Nanobody swaps against large ribosomal subunit protein uL18

The target is large ribosomal subunit protein uL18.

Target sequence: MASTLTVRKSLSDRAKARARRQARGRKKIFGTVERPRMVVTRSSKHVFVQVIDDVAGNTLVSASTMEAELREMSGDKTAKAARVGTIIGERAKAAGITKVVFDKAGNQYHGRIAALADAAREAGLDF
Starting nanobody, numbered sequentially from its first residue: QVQLQESGGGLVQAGGSLRLSCAASGNPEDIATMGWYRQAPGKEREFVAAIFAGGTTRYADSVKGRFTISRDNAKNTVYLQMNSLKPEDTAVYYCASIMSGYWGQGTQVTVSS

Here is the predicted structure of the unmutated complex.
Amino acid sequence: MASTLTVRKSLSDRAKARARRQARGRKKIFGTVERPRMVVTRSSKHVFVQVIDDVAGNTLVSASTMEAELREMSGDKTAKAARVGTIIGERAKAAGITKVVFDKAGNQYHGRIAALADAAREAGLDF
Amino acid sequence: QVQLQESGGGLVQAGGSLRLSCAASGNPEDIATMGWYRQAPGKEREFVAAIFAGGTTRYADSVKGRFTISRDNAKNTVYLQMNSLKPEDTAVYYCASIMSGYWGQGTQVTVSS
């Protein structure tokens, strides 16, 4: 019953469109502890990545451009996103995680998202 | 700054048990996700088990059902209970802070036949 009431009529058209995109992605993307969900989100300034076990509802490992190394790093946002991808790949492998399901959270596979994903693959994550 | 100290290694006969301890200090975020690894002579270091901030655990296939990772938050200590030990479990065992990349100095476990 309650799961079907995700969008109120008073939401703006832009907010409703984003909510529908996110709901569609979530329906097809589910992670387990054996193959967790790697979700990438971004703001105008920062990129965040989490590796999540959806059964337990817990984040396993994470990384972001807000970490000290990346705040001090020179380079553009795409270079920083790539570094975050390398970091999350290394942390995942350190936790015994080699396979993930990629969730770009409704974002398009461009720029920072692509750079992060490519670097995570280069670090050894399979997705 | 993360500091990790392993203890509890030793010599044990096959089929026996040992409990390893890893006393951790540092920022809570840096020590919330911890792992155990091992390195046998002539082999690369390999993953054994992890415990995550939310309490979820993960194990290498070779130790599932025999080893249990756990944590005592009051003591900031992570444990590895090793049961049904086999000679192939012989290795130096390391704990590590997965998010910060710090490693302990290791503790030797030797399983005799």

Every structure here is a computed model, and every effect on binding is an estimate drawn from such models, with no laboratory test behind it.

Trial 1. The swaps were phenylalanine 52 to leucine, in CDR2, and isoleucine 98 to methionine, in CDR3. Together they were predicted to be very harmful, so the parent stayed as it was. In the parent, Phe52 covered the target's Leu60 and Ala95, while Ile98 sat against its Arg91, Ala94 and Ala95. The model found no dependable placement for the variant, so its new contacts cannot be read. One possible reason is that leucine offers less surface than phenylalanine's ring.

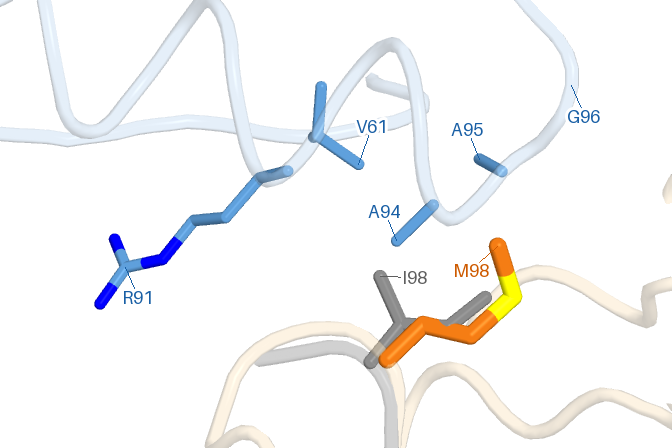
Isoleucine 98 to methionine, laid onto the earlier design's pose, with the old side chain gray, the new one orange and target residues, including Arg91, Ala94 and Ala95, blue. Here and below, any dashes link polar atoms that lie close in one sampled model; some don't hold up in repeat predictions, and the text doesn't count them.

Trial 2. Arginine 58 to serine, in CDR2, was paired with isoleucine 98 to valine. The pair scored far below the parent in the predictions and was dropped. Arg58's side chain had hydrogen-bonded to the backbone of the target's Val33 and Gly96 and rested on Gly96 and Ile97. No reliable pose replaced that arrangement. Serine is short and uncharged, so it probably could not do arginine's job, though the valine swap may share the blame.

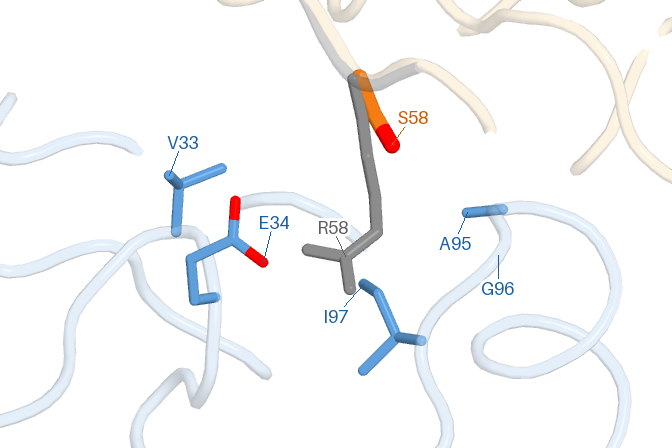
Arginine 58 to serine, laid onto the earlier design's pose, near target residues Val33, Glu34, Gly96 and Ile97.

Trial 3. Here glycine 54 became isoleucine, in CDR2, and isoleucine 98 became phenylalanine. The model predicted a large loss, and the parent was kept. Gly54 had only grazed the target's Asn58, whereas Ile98 lay firmly against Arg91, Ala94 and Ala95. The variant's placement was too uncertain to show what either new side chain touched. Phenylalanine is bulkier than isoleucine and may not have fitted there.

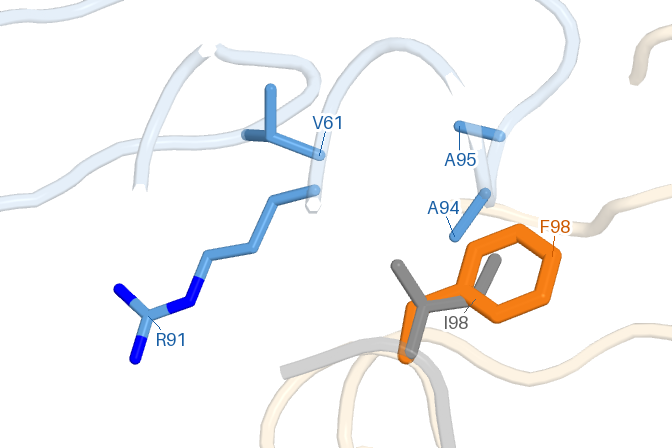
Isoleucine 98 to phenylalanine, laid onto the earlier design's pose, with target residues Val61, Arg91, Ala94 and Ala95.

Trial 4. The swaps were glycine 54 to arginine and arginine 58 to tyrosine. They were predicted to be very harmful, and neither was carried forward. The parent's light touch on Asn58 through Gly54 mattered less, by contact, than Arg58's hold on the Val33 and Gly96 backbone. The model could not place the variant with confidence. Tyrosine is polar but lacks arginine's positive charge, a plausible handicap at position 58.

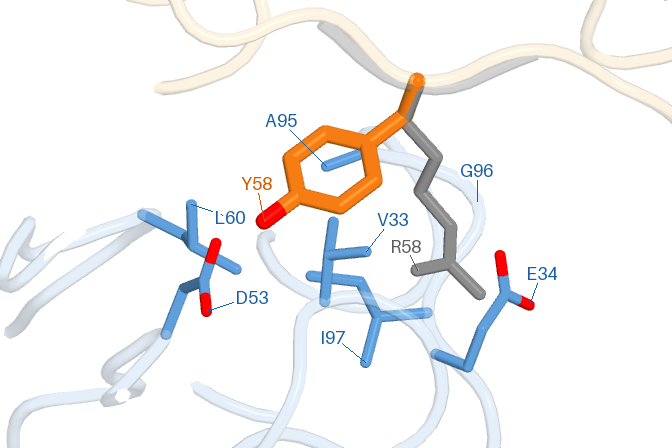
Arginine 58 to tyrosine, laid onto the earlier design's pose, with target residues including Val33, Glu34, Gly96 and Ile97.

Trial 5. Aspartate 30 to glycine, in CDR1, was tried with methionine 99 to glutamate, in CDR3. The pair scored below the parent, a plain predicted loss, and was set aside. Residue 30 had no steady target contact before or after. Met99 had covered the target's Val61 and Arg91, with its backbone hydrogen-bonded to Arg91; Glu99 only skimmed Leu60, Val61, Ser62 and Arg91. Ile98 also lost its contact with Arg91. A charged side chain is probably a poor match for greasy Val61.

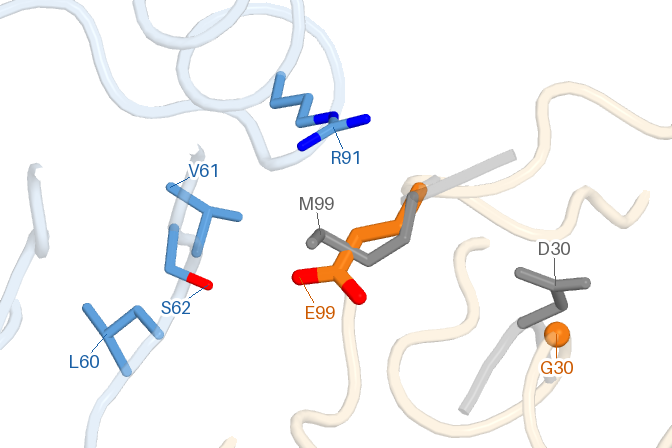
Methionine 99 to glutamate and aspartate 30 to glycine, with target residues Leu60, Val61, Ser62 and Arg91.

Trial 6. Phenylalanine 52 to asparagine and arginine 58 to asparagine came next. Their predicted effect was strongly harmful, leaving the parent unchanged. Phe52's cover over Leu60 and Ala95 and Arg58's bonds to Val33 and Gly96 were both put at stake, and no trustworthy pose emerged. Asparagine is small and polar, which likely suits neither role.

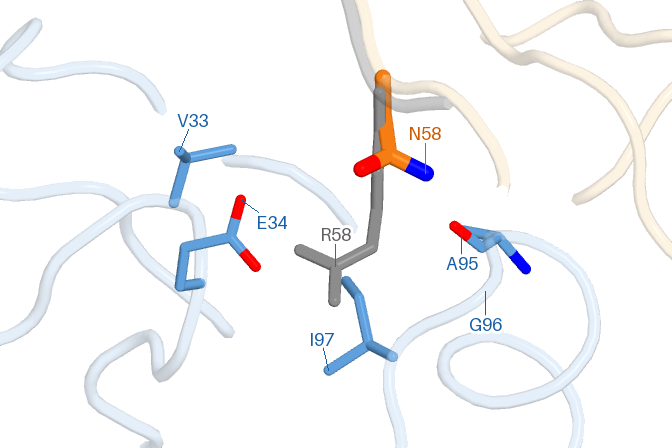
Arginine 58 to asparagine, laid onto the earlier design's pose, with target residues Val33, Glu34, Ala95, Gly96 and Ile97.

Trial 7. Glycine 54 went to glutamate and arginine 58 to leucine. This variant scored far below the parent by prediction and was not kept. Gly54 had merely brushed Asn58; Arg58 had been bonded to the target's Val33 and Gly96 backbone. With the variant's position unresolved, new contacts are unknown. Leucine's side chain cannot hydrogen-bond, which may explain part of the loss.

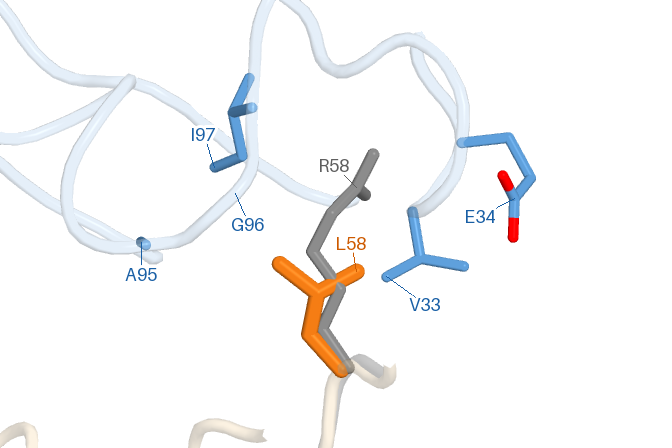
Arginine 58 to leucine, laid onto the earlier design's pose, with target residues Val33, Glu34, Ala95, Gly96 and Ile97.

Trial 8. The swaps were glycine 54 to valine and threonine 57 to alanine, both in CDR2. They were predicted to be harmful, though not drastically, and the parent held. Val54 touched Asn58 more firmly than Gly54 had, and residue 57 grazed Val33 as before. Elsewhere, Thr33 gained a hydrogen bond to the Leu60 backbone and Ala50 settled against Ala95. Thr56, however, lost its hydrogen bond to Asn58 and its contact with Leu60, which may have outweighed the gains.

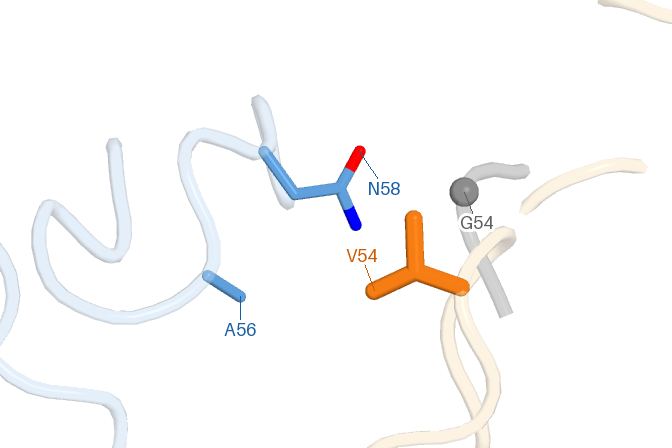
Glycine 54 to valine, with target residues Ala56 and Asn58.

Trial 9. Alanine 50 to valine and arginine 58 to isoleucine, both in CDR2, were made together. The prediction was a large loss, so both were discarded. Ala50 had just grazed Ala95, while Arg58 had bonded to the Val33 and Gly96 backbone. No settled pose was found. Isoleucine is uncharged and cannot hydrogen-bond through its side chain, a likely weakness at position 58.

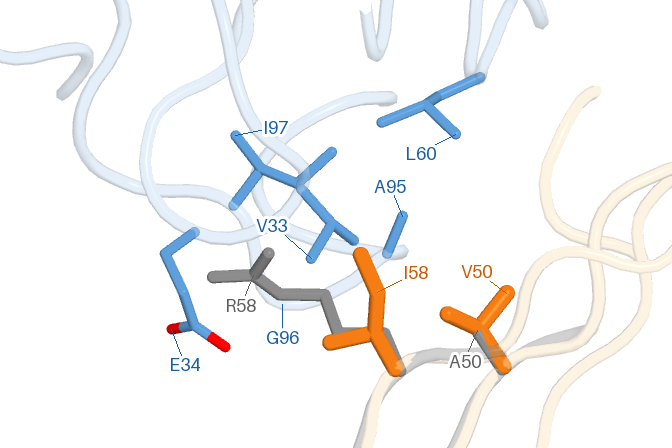
Arginine 58 to isoleucine and alanine 50 to valine, laid onto the earlier design's pose, near target residues including Val33, Gly96 and Ile97.

Trial 10. Glycine 54 became tyrosine, and threonine 56 became serine. The pair scored below the parent, a plain predicted loss, and was not adopted. Tyr54 lay against Asn58, and Ala50 gained contact with Ala95. Thr56 had hydrogen-bonded to Asn58 and covered Leu60; Ser56 only skimmed Val33 and Leu60. Serine lacks threonine's methyl group, so it probably offers Leu60 less greasy surface.

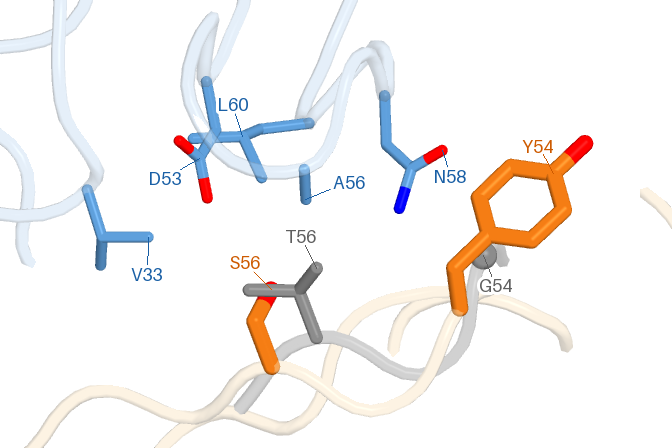
Threonine 56 to serine and glycine 54 to tyrosine, with target residues including Val33, Asn58 and Leu60.

Trial 11. Phenylalanine 52 to tryptophan was joined by glycine 54 to asparagine. Predicted to be harmful, the pair left the parent in place. Trp52 kept its contact with Leu60 and Ala95 and added a hydrogen bond to the Leu60 backbone, while Asn54 hydrogen-bonded to Asn58. Yet Thr56 came away from Leu60, and Ile98 from Arg91. Those lost contacts may account for the result, but the model does not settle it.

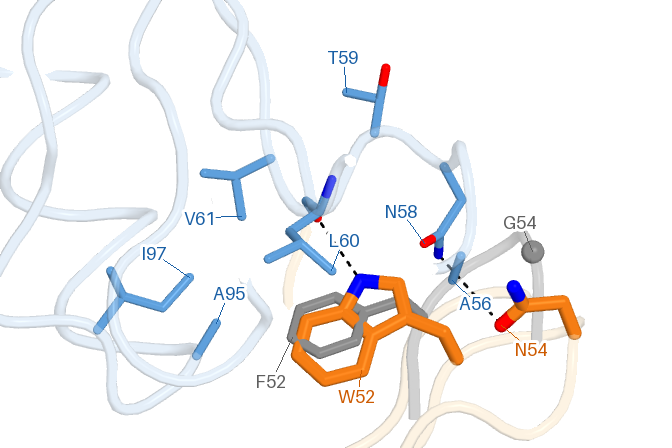
Phenylalanine 52 to tryptophan and glycine 54 to asparagine, with target residues including Asn58, Leu60 and Ala95.

Trial 12. The swaps were threonine 33 to proline, in CDR1, and methionine 99 to tyrosine. They were predicted to be helpful, scoring above the parent, and both were carried forward. Pro33 brushed Leu60 and Val61, where Thr33 had brushed Leu60 alone. Tyr99 still covered Val61 and Arg91; it lost the backbone hydrogen bond to Arg91 but gained side-chain bonds to Ser62, including its backbone. Tyrosine's mix of ring and polar hydroxyl plausibly suits this spot, though proline's share is unknown.

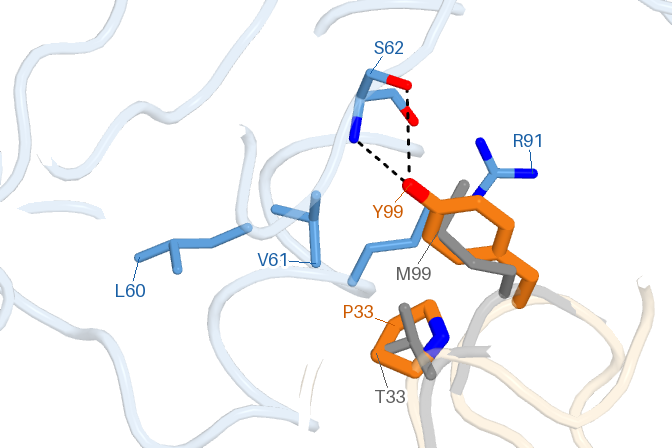
Methionine 99 to tyrosine and threonine 33 to proline, with target residues Leu60, Val61, Ser62 and Arg91.

Trial 13. Glycine 54 to lysine was combined with tyrosine 99 to histidine. The new design scored above the parent by prediction, and both swaps were kept. Lys54 rested on Asn58, which Gly54 had barely reached. His99 held Val61, Arg91 and the Ser62 backbone, lost the bond to Ser62's side chain and regained a backbone hydrogen bond to Arg91. The binder's Lys64 lost a salt bridge with the target's Glu34. Lysine's longer side chain may have helped, but the contacts do not separate the two swaps.

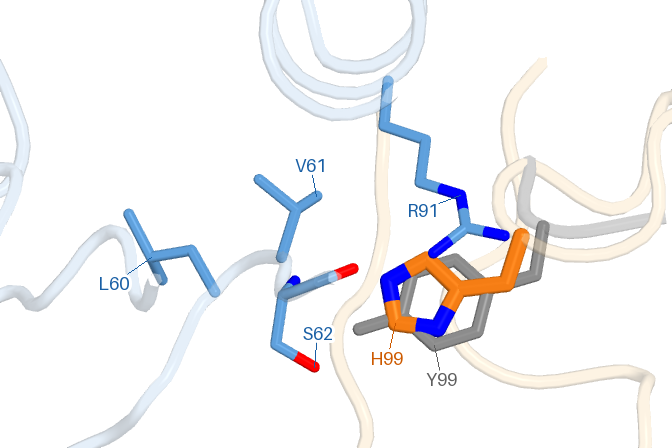
Tyrosine 99 to histidine, with target residues Leu60, Val61, Ser62 and Arg91.

Trial 14. Lysine 54 went to serine and histidine 99 to methionine. The predicted effect was harmful, and the parent was retained. Ser54 still touched Asn58, but Thr56 lost its hydrogen bond there. Met99 covered Val61, Ser62 and Arg91 and kept the backbone bond to Arg91, while the side-chain bond to Ser62's backbone vanished. Methionine is a poor hydrogen-bonding partner, which may be part of the cost.

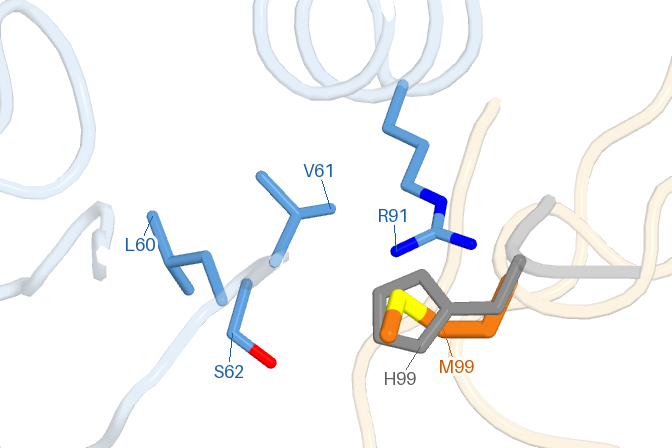
Histidine 99 to methionine, with target residues Leu60, Val61, Ser62 and Arg91.

Trial 15. The swaps were proline 33 to serine and lysine 54 to asparagine. They scored far below the parent in the predictions and were rejected. Pro33 had lightly touched Leu60 and Val61, and Lys54 had rested on Asn58. Because the variant had no dependable placement, the contacts do not explain so large a drop.

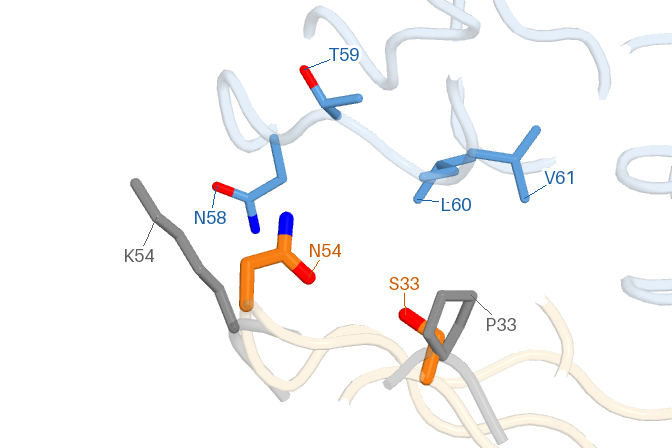
Proline 33 to serine and lysine 54 to asparagine, laid onto the earlier design's pose, with target residues Asn58, Thr59, Leu60 and Val61.

Trial 16. Lysine 54 to serine was made with histidine 99 to glutamate. This was predicted to be very harmful, and the parent stood. Ser54 touched and hydrogen-bonded to Asn58. Glu99 kept the bonds to Arg91 and the Ser62 backbone but lost Val61, perhaps because a charged group suits that greasy residue badly. Trial 14 shared the Ser54 swap and the same parent, so its smaller loss suggests that glutamate is worse than methionine here.

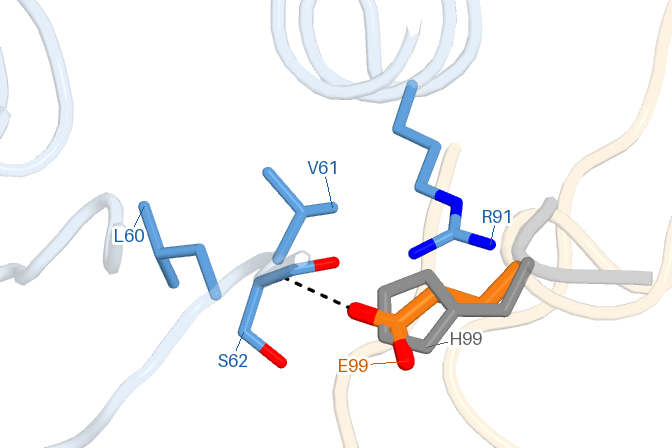
Histidine 99 to glutamate, with target residues Leu60, Val61, Ser62 and Arg91.

Trial 17. Alanine 50 to histidine and lysine 54 to histidine were tried together. The pair scored far below the parent by prediction and went no further. Ala50 had skimmed Ala95, and Lys54 had lain along Asn58; the variant's own contacts could not be resolved. Histidine is much larger than alanine, so crowding at position 50 is possible.

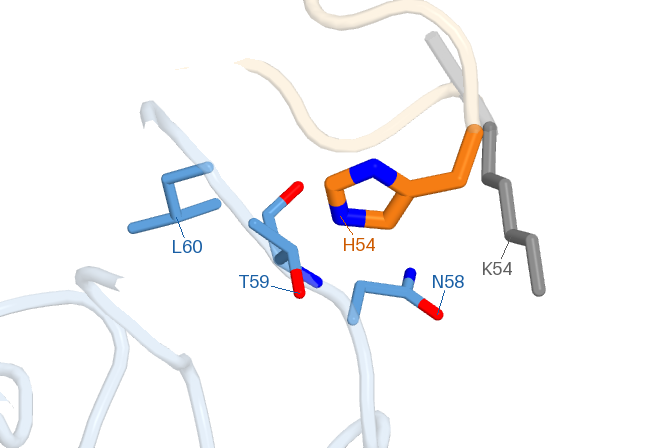
Lysine 54 to histidine, laid onto the earlier design's pose, with target residues Asn58, Thr59 and Leu60.

Trial 18. Threonine 56 became tyrosine, and histidine 99 became tyrosine. The model judged the pair very harmful, and the parent was unchanged. Tyr56 hydrogen-bonded to Asp53 and covered Leu60, giving up Thr56's bond to Asn58, and Lys54 lost its contact with Asn58. Tyr99 kept Val61, Arg91 and the Ser62 backbone but not the backbone bond to Arg91. The bulk of Tyr56 may have disturbed the neighboring contacts.

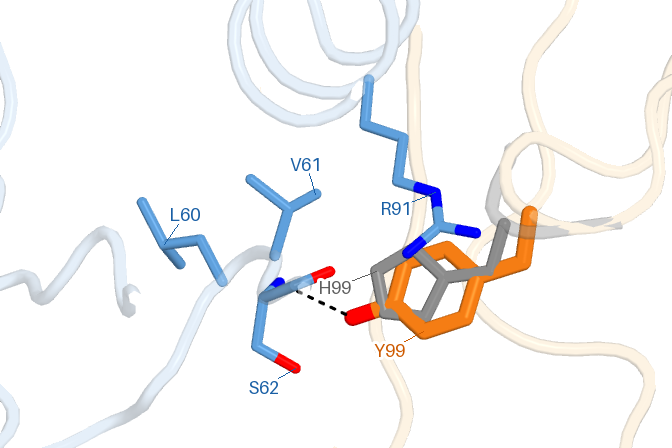
Histidine 99 to tyrosine, with target residues Leu60, Val61, Ser62 and Arg91.

The best design overall was the one from trial 13, carrying Pro33, Lys54 and His99. It is predicted to bind better than the starting nanobody, with moderate confidence in its modeled interface.

Final sequence: QVQLQESGGGLVQAGGSLRLSCAASGNPEDIAPMGWYRQAPGKEREFVAAIFAKGTTRYADSVKGRFTISRDNAKNTVYLQMNSLKPEDTAVYYCASIHSGYWGQGTQVTVSS

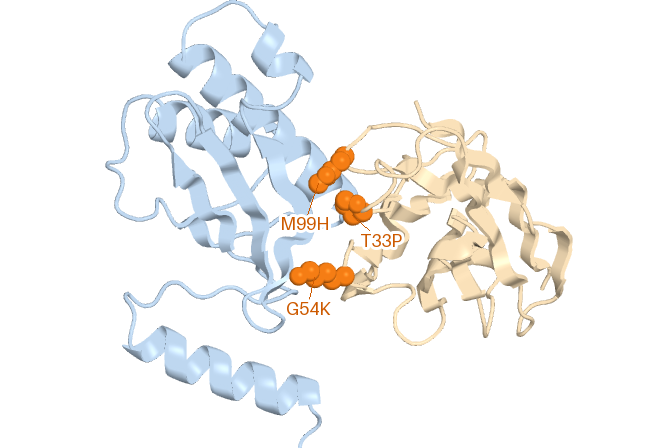
The whole final complex, with the target pale blue, the binder pale orange and the side chains that differ from the start shown as orange spheres.

What the predictions favor is a greasy core edged with well-placed polar contacts. Phe52 covers the target's Leu60 and Ala95, and Ile98 sits against Arg91, Ala94 and Ala95; every replacement tried at either position scored lower, though always beside another swap. Arg58 looks worth keeping for its bonds to the Val33 and Gly96 backbone: serine, tyrosine, asparagine, leucine and isoleucine all came with large losses, and none carries its positive charge.

Position 99 seems to want a ring that can cover Val61 and also hydrogen-bond to Ser62. Tyrosine and then histidine arrived with the two gains, although tyrosine fell short when paired with Tyr56. Glutamate is best avoided there. Thr56, which bonds to Asn58, is also favored over serine or tyrosine. At position 54, lysine was the only replacement in a winning pair; arginine failed beside Tyr58, so positive charge alone is not a safe rule. Larger side chains at position 50 look risky, and Pro33's own value remains uncertain. The framework residues Tyr37, bonded to the Ala94 backbone, and Phe47, resting on Ala95 and Gly96, were never varied, so keeping them is simply the cautious choice.